# Tuning a nanobody against Arabidopsis WDR55

A loop glutamate, the last of three consecutive acidic residues, is the landmark of this site on WD repeat-containing protein 55 (WDR55) from Arabidopsis thaliana. Every structure and binding verdict below comes from computation, with no experiment behind it.

Target sequence: MEIDLGANAFGIDFHPSTNLVAAGLIDGHLHLYRYDSDSSLVRERKVRAHKESCRAVRFIDDGQRIVTASADCSILATDVETGAQVAHLENAHEDAVNTLINVTETTIASGDDKGCVKIWDTRQRSCSHEFNAHEDYISGMTFASDSMKLVVTSGDGTLSVCNLRTSKVQSQSEFSEDELLSVVIMKNGRKVICGTQNGTLLLYSWGFFKDCSDRFVDLAPNSVDALLKLDEDRLITGCDNGIISLVGILPNRIIQPIGSHDYPIEDLALSHDKKFLGSTAHDSMLKLWNLEEILEGSNVNSGNASGAAEDSDSDNDGMDLDNDPSKSSKGSKRKTKSKANTLNATNNFFADL

Starting nanobody: QVQLQESGGGLVQAGGSLRLSCTTSGFTFSRYYFSWFRQAPGEEREFVGAISYSGGSTYYADSVKGRFTISRDNAKNTFYLQMNSLKTEDTAVYYCAAQKRYFSGYTYEYDYWGQGTQVTVSS

Predicted complex (target, then binder):
Amino acid sequence: MEIDLGANAFGIDFHPSTNLVAAGLIDGHLHLYRYDSDSSLVRERKVRAHKESCRAVRFIDDGQRIVTASADCSILATDVETGAQVAHLENAHEDAVNTLINVTETTIASGDDKGCVKIWDTRQRSCSHEFNAHEDYISGMTFASDSMKLVVTSGDGTLSVCNLRTSKVQSQSEFSEDELLSVVIMKNGRKVICGTQNGTLLLYSWGFFKDCSDRFVDLAPNSVDALLKLDEDRLITGCDNGIISLVGILPNRIIQPIGSHDYPIEDLALSHDKKFLGSTAHDSMLKLWNLEEILEGSNVNSGNASGAAEDSDSDNDGMDLDNDPSKSSKGSKRKTKSKANTLNATNNFFADL
Amino acid sequence: QVQLQESGGGLVQAGGSLRLSCTTSGFTFSRYYFSWFRQAPGEEREFVGAISYSGGSTYYADSVKGRFTISRDNAKNTFYLQMNSLKTEDTAVYYCAAQKRYFSGYTYEYDYWGQGTQVTVSS
Repeated sequence: MEIDLGANAFGIDFHPSTNLVAAGLIDGHLHLYRYDSDSSLVRERKVRAHKESCRAVRFIDDGQRIVTASADCSILATDVETGAQVAHLENAHEDAVNTLINVTETTIASGDDKGCVKIWDTRQRSCSHEFNAHEDYISGMTFASDSMKLVVTSGDGTLSVCNLRTSKVQSQSEFSEDELLSVVIMKNGRKVICGTQNGTLLLYSWGFFKDCSDRFVDLAPNSVDALLKLDEDRLITGCDNGIISLVGILPNRIIQPIGSHDYPIEDLALSHDKKFLGSTAHDSMLKLWNLEEILEGSNVNSGNASGAAEDSDSDNDGMDLDNDPSKSSKGSKRKTKSKANTLNATNNFFADL
Repeated sequence: QVQLQESGGGLVQAGGSLRLSCTTSGFTFSRYYFSWFRQAPGEEREFVGAISYSGGSTYYADSVKGRFTISRDNAKNTFYLQMNSLKTEDTAVYYCAAQKRYFSGYTYEYDYWGQGTQVTVSS
């Protein structure tokens, strides 16, 4: 299902428990859309959040509020129910704010165009940490909650690891000779995967961040602007050729296409139940892809060797379903519907971050 | 560090063609998106078109679609605006602009601008 936003969107985020999706637009607006399983995608609210582009958006407070960040250097909180401004941090950064992620229930991280990363307490509305490891725009961030470490990627071609317990930059990689554009943590925290401008995925082993341990070069030579963890063995790529793909990590392979836009992909997100993938691109479109149907058809078409695509988690039915002693994965054709429409893995991508 | 210089402007009759060039220098950052803007006298600067980061896709304002073509030559670090079937309404100063990671129709999103080149279309 899809809708024309009327302008390009930079950021997209799903409500943690209901069928709402938020988009931050290049014209500074924040849009909220309601969706259902039947292809209904309806704008519920439009808010003029910022004077300049709204570059990132995240739900906080169990979905009661939305935080937005902008090229105008500000961070704004908006009440979801009323659309009213709750808080406004004018000059939150000295430069355009490009990225936001949830860190804990009460903290978020923001990154700007000049390499500054800040951690905010959402209840006190105050900056608790600042990290200045990078010399160019912050492109992506992901959080390892078990160690309280934030992994940050930058257009300066490096990744850094910021320790929130010590308030220090603990590690920084060598220059990779290419921009790092996107990042996820996979393999139960053992691998960090970065998308690059030239289409290579760089795989870093946790704790050994000086240089990557592996490279996946089989993607087309198109920048990997968005990465999204689906499960510990599979991720979703969004590239500037408009292609969205399911990709396996160790073993590294392209599993299948998921969808496309005619224009470069800007952002990807998963719905709270992981049934839908949301995508935005430079075509002013928001598209929602029914992952449950797409991945179920893939298992059938790929000649599923185990006959089971259980949940990925719970839904650990990826490529290892067949040979995995736990048979993790996944549900079977039989994992079909009797699963009450709810994936048992209630983790959305950003809840793990 | 990135510098942009437009060239190729001039006087042309309506229905004619003109090719503008944008030469880049100080280019240690291959990840810039490049866009063309124009400004008619007394008007605000308006978006004309852009080329994707990969170079594979081009985008145009409705007023120039089908008449203008954007291309790039990586060996020369140069981007082009081929303007065909010119109209008197196309009279403006034409600017190239650069921004990291994306393109936009909004002038405030762009870090770097050329000085502009005049295009005058006579009837």

Numbering runs sequentially along each chain, rather than by an antibody scheme. Mutations are always in the binder, and each step starts from the parent, meaning the best design so far.

## Step 1: Y53R+S54T+K100R

Predicted affinity following Y53R+S54T+K100R turns out higher. The starting nanobody has no reliable placement on the target, whereas this one docks. In CDR2, R53 forms salt bridges with target E179 and D225, lies against Q197 and hydrogen-bonds to S223, while T54 hydrogen-bonds to the backbone of target P221. In CDR3, R100 pairs with target D136 and E179.

Arginine's broad, positive guanidinium group plausibly suits these clustered carboxylates, though no mutation is tested alone. All three carry forward.

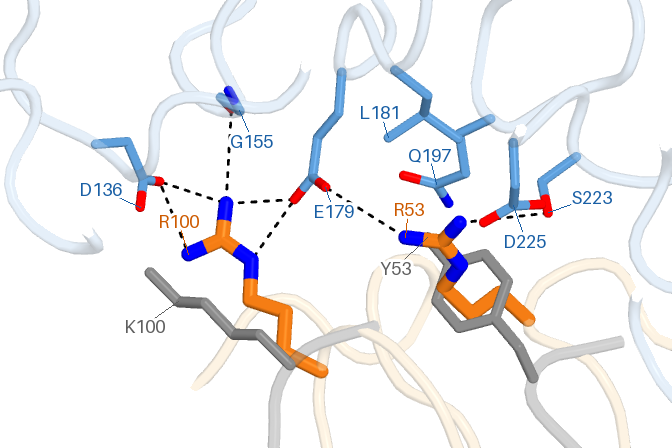
Y53R and K100R, with old side chains in gray and new ones in orange, near target D136, E179, Q197, S223 and D225 in blue. Dashes in these pictures mark polar contacts in a single prediction; the text goes by what most predictions agree on, which may be fewer bonds.

## Step 2: E43K+A75S

With E43K+A75S, modelled association with the target seems to hold. Neither framework position makes a lasting contact before or after. The pose shifts, so binder Y33 gains a hydrogen bond to target R334, but binder E46 nears the like-charged target D352 and binder R31 leaves E179. These changes may offset each other, and the parent stays.

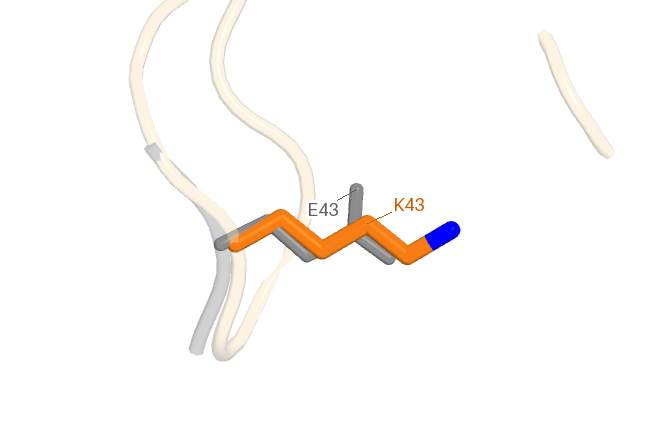
E43K, with the old binder overlaid on the new pose and no target residue near enough to draw.

## Step 3: R31K

The binder with R31K is predicted to bind about as avidly as the parent. In CDR1, R31 rests against target E179, and lysine keeps that contact while adding a salt bridge. Elsewhere, binder R101 loses its packing with target N98. Either positive side chain appears acceptable here, and the mutation is not kept.

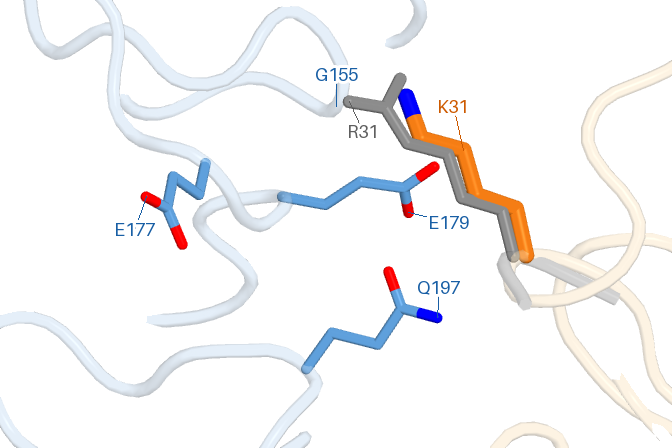
R31K beside target G155, E177, E179 and Q197.

## Step 4: Q1D+D62V+T88P+S104I

Per the model, Q1D+D62V+T88P+S104I probably lowers affinity. The three framework positions have no stable target contact in either design. In CDR3, S104 only grazes target N8 and I26, whereas I104 nestles against Y263, P264 and H282, with its backbone hydrogen-bonded to H282.

That looks like a reasonable home for isoleucine, but the pose moves. Binder S30 and Y33 lose hydrogen bonds to target Q197 and D240, and binder R31 slips off E179. These CDR1 losses may outweigh the gains, though the responsible mutation is unclear. The parent stays.

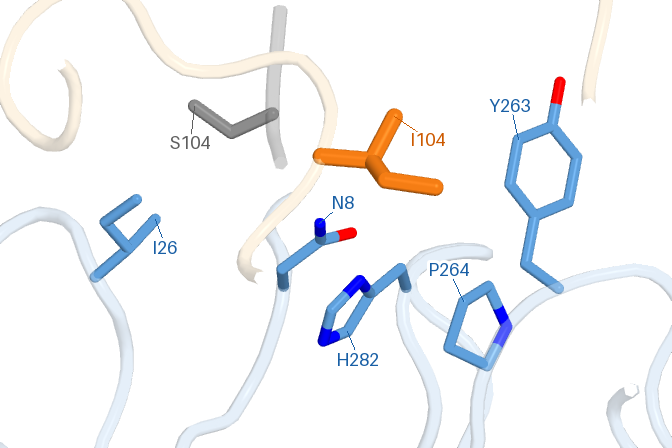
S104I with target N8, I26, Y263, P264 and H282.

## Step 5: Y33W+A75S+F79L

Upon Y33W+A75S+F79L, the complex is expected to form about as readily. In CDR1, Y33 both touches and hydrogen-bonds to target D240. Tryptophan gives up that bond, but its larger ring spans D240 and P264. Binder S57 gains a hydrogen bond to D240 as binder T54 loses its own to P221, and the framework mutations make no lasting contact. It looks like an even trade, and nothing carries forward.

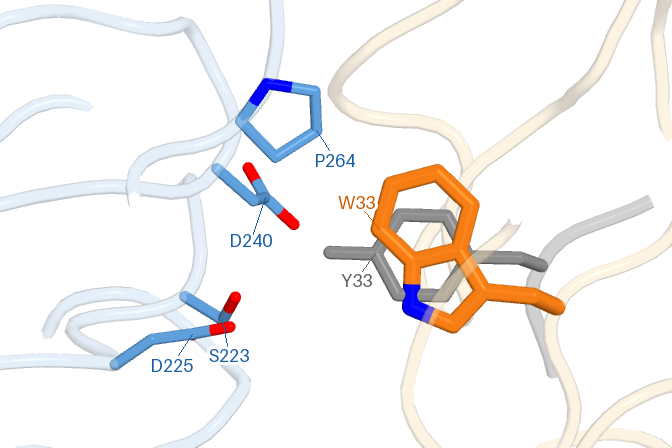
Y33W near target S223, D225, D240 and P264.

## Step 6: Y33W+F79L+E109Y

Computed affinity following Y33W+F79L+E109Y is essentially unchanged. W33 again covers target D240 and P264, and L79 stays out of the interface. In CDR3, E109 leans on target I26, while tyrosine contacts both I26 and S53 and hydrogen-bonds to their backbones. CDR2 gains hydrogen bonds too, so the contacts don't explain the flat result. The parent is retained.

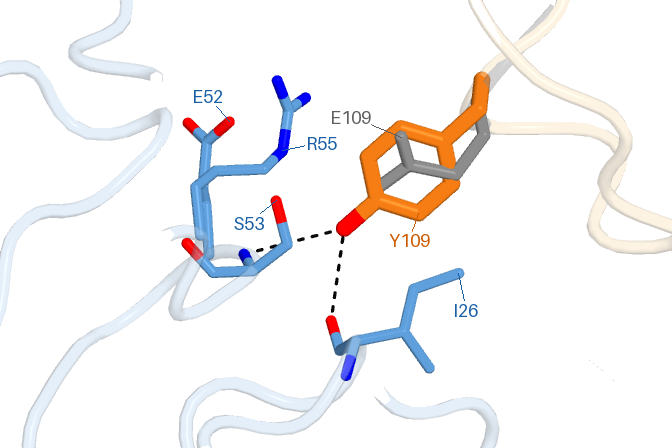
E109Y alongside target I26, E52, S53 and R55.

## Step 7: Q1D+T23A

With Q1D+T23A, predicted association seems to improve. Neither framework position engages the target before or after, and the only contact change is that binder R101 stops touching target N98. The contacts offer no explanation for the gain. Both mutations join the parent.

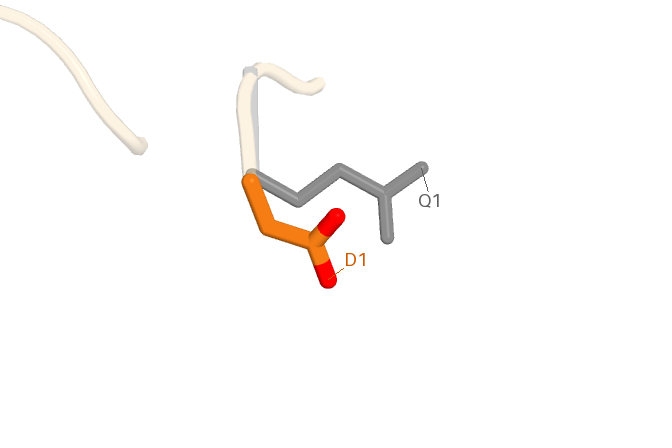
Q1D, with no target residue close enough to show.

## Step 8: R31K+V64E

The binder with R31K+V64E should, by prediction, bind more avidly than the parent. K31 lies against target E179 as arginine does, and framework position 64 has no persistent contact either way. R31K alone is neutral in step 3, which hints at V64E or the changed background, but no new contact accounts for it. Both are kept.

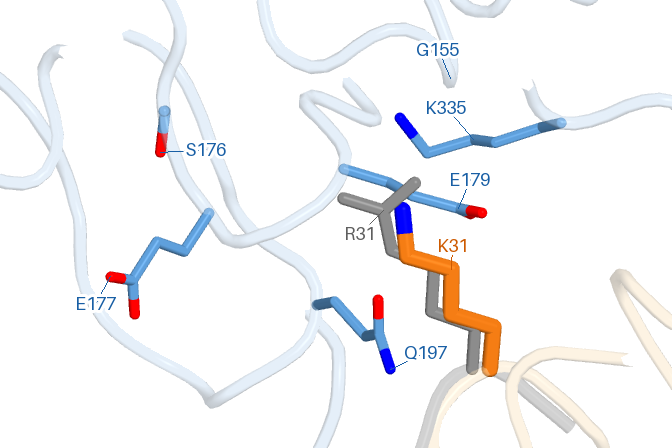
R31K among target E177, E179, Q197 and K335.

## Step 9: D62V+S104I

Per the model, D62V+S104I lowers affinity sharply. In the parent, framework D62 has no stable contact and S104 merely brushes target N8 and I26. The mutant cannot be placed with confidence, so there are no new contacts to interpret. This pair also appears in the setback at step 4, but neither step separates the two. The parent stays.

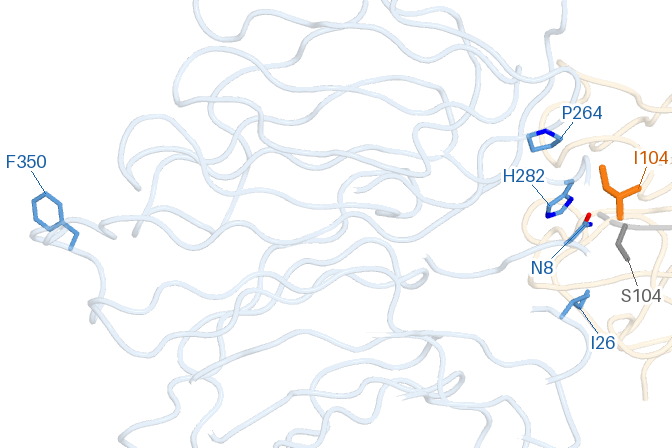
S104I with target N8, I26, P264, H282 and F350.

## Step 10: Y33W+A75S+E109F

Upon Y33W+A75S+E109F, the complex is predicted to form far less readily. W33 makes its familiar contacts with target D240 and P264, S75 makes none, and F109 reaches target F10 as well as I26. However, the pose shifts. Despite some new contacts, binder K31 leaves target E179, and binder R53 and Y102 lose hydrogen bonds to target S223 and R55.

Y33W and A75S are tolerated in step 5, so suspicion falls on phenylalanine, which lacks the polar tip of glutamate or tyrosine. That is only an inference, since the parent has also changed. The set is dropped.

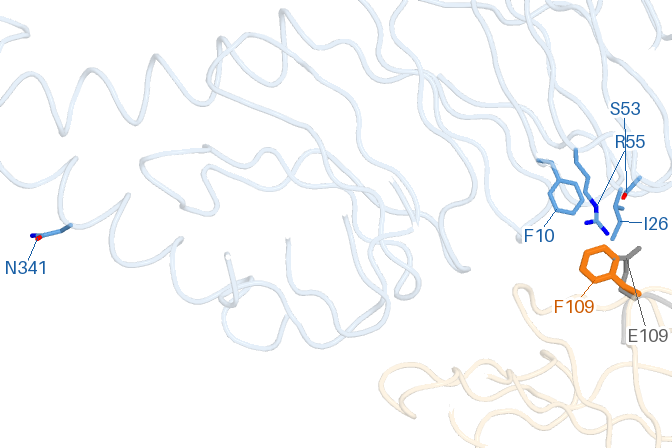
E109F near target F10, I26, S53 and R55.

## Step 11: K31W+R100S

Predicted affinity following K31W+R100S turns out much lower. The parent's K31 touches target E179, while its R100 bridges D136 and E179 and lies against Y137. The mutant has no dependable pose. Removing two positive charges from an acidic patch is a likely cause, although tryptophan's bulk could contribute. Neither mutation is kept.

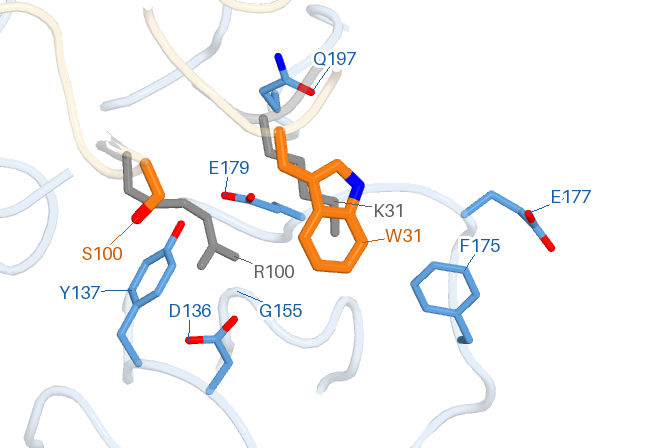
R100S and K31W with target D136, Y137, E177 and E179.

## Step 12: T24A+S104I+E109Y

With T24A+S104I+E109Y, modelled association seems to improve slightly. I104 swaps serine's glancing contacts for packing against target P264 and H282, plus a backbone hydrogen bond to H282. Y109 keeps glutamate's contact with target I26, and framework position 24 remains uninvolved.

The pose adjusts, bringing binder Y102 to target R55 and D113 and away from H282. Binder F103 exchanges target Y263 for N8, and binder K31 loses E179. All three mutations carry forward. Isoleucine is evidently acceptable in this setting, making D62V, alone or in combination, the likelier problem in steps 4 and 9.

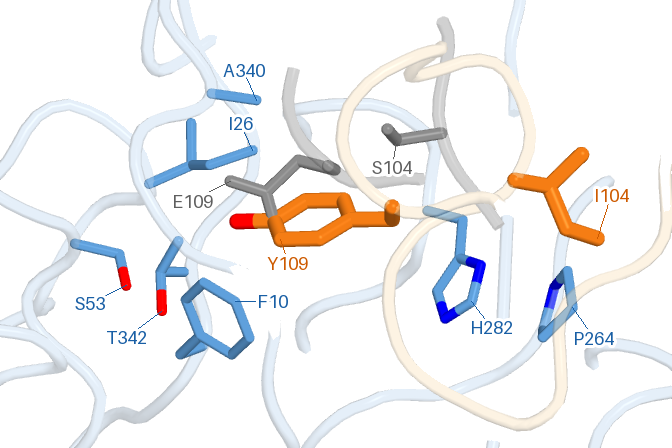
E109Y and S104I with target F10, I26, S53, P264 and H282.

## Step 13: Q5V+Y33W+T107P

The binder with Q5V+Y33W+T107P is expected to bind a little more avidly than the parent. W33 again trades a hydrogen bond to target D240 for packing across D240 and P264, and binder Y60 loses a backbone hydrogen bond to target Y263. Framework position 5 and CDR3 position 107 have no lasting contacts in either form. Proline might stiffen the loop, but the small gain cannot be assigned to one mutation. This becomes the parent.

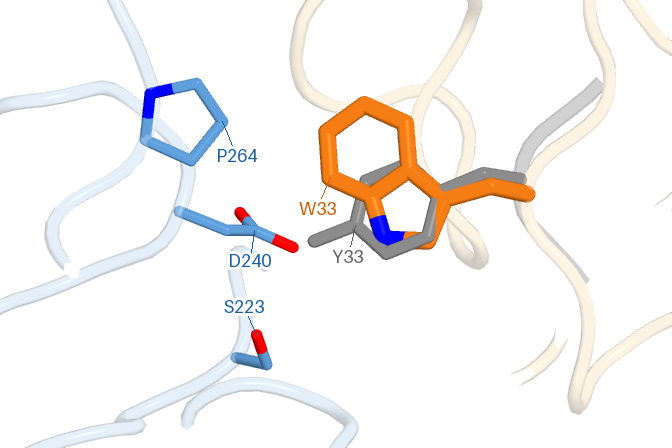
Y33W beside target S223, D240 and P264.

## Step 14: S52N+R100N+R101V

Per the model, S52N+R100N+R101V greatly lowers affinity. In the parent, CDR2's S52 only skims target N222 and D240. R100 pairs with target D136 and E179, R101 pairs with target D113, and both rest on Y137. No credible pose survives the mutations. Shorter, neutral side chains cannot supply those salt bridges, which probably explains much of the loss, though S52N may contribute. The parent stays.

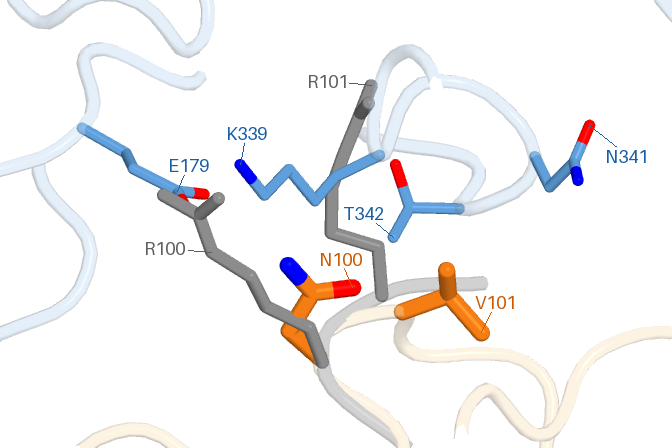
R100N and R101V, with the old binder overlaid on the new pose, near target E179, K339, N341 and T342.

## Step 15: S57Y+R101H

Upon S57Y+R101H, the modelled complex forms far less readily. In the parent, CDR2's S57 hydrogen-bonds to target N222 and touches N241, while R101 engages target D113 and Y137. The mutant's placement is again uncertain. Histidine, shorter and mostly uncharged, is probably a poor partner for D113, and tyrosine may crowd the space serine fills. Both are discarded.

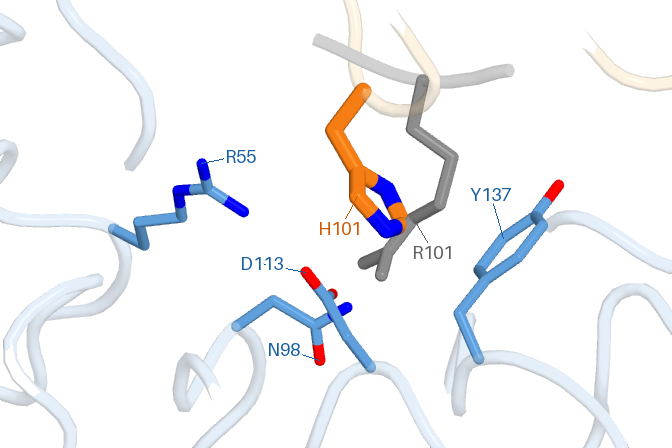
R101H with target R55, N98, D113 and Y137.

## What this target wants from a binder

The best design overall comes from step 13 and is predicted to bind far better than the start, with a confidently modelled interface. It carries Q1D+Q5V+T23A+T24A+R31K+Y33W+Y53R+S54T+V64E+K100R+S104I+T107P+E109Y.

Final sequence: DVQLVESGGGLVQAGGSLRLSCAASGFTFSKYWFSWFRQAPGEEREFVGAISRTGGSTYYADSEKGRFTISRDNAKNTFYLQMNSLKTEDTAVYYCAAQRRYFIGYPYYYDYWGQGTQVTVSS

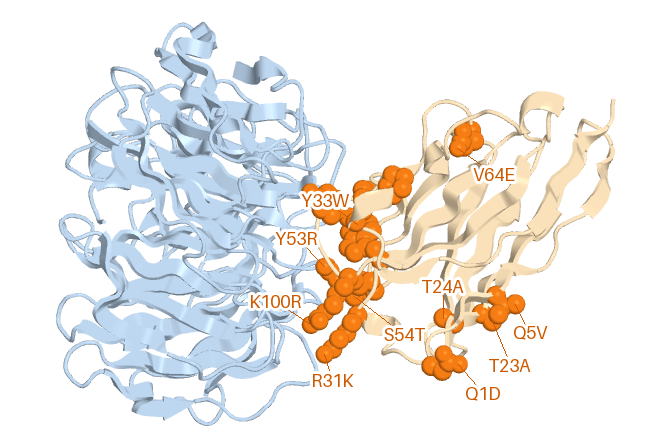
The whole final complex, with the target in pale blue, the binder in pale orange and side chains that differ from the start as orange spheres.

The predictions favor long, positive side chains facing the acidic loops. Binder R100 and R101 pair with target D136, E179 and D113 while resting on Y137, and either lysine or arginine suits position 31 beside E179.

They also favor aromatic and nonpolar residues further along CDR3. Binder Y102 meets target F10, R55 and D113, and F103 lies among target N8, A9, F10, I26, E266 and H282. Binder I104 covers target Y263, P264 and H282, while binder Y106 and Y109 touch I26.

In CDR2, small hydroxyl-bearing T54 and S57 hydrogen-bond to the target's P221 backbone and N222, and binder Y59 lies along target D262 to P264. Binder R53 ends up simply packed against target Q197, so its early salt bridges appear dispensable. Position 33 accepts tyrosine or tryptophan next to target D240.

The predictions argue against replacing either CDR3 arginine. They also disfavor sets containing D62V, E109F, K31W, S52N or S57Y, although none of these is tested alone.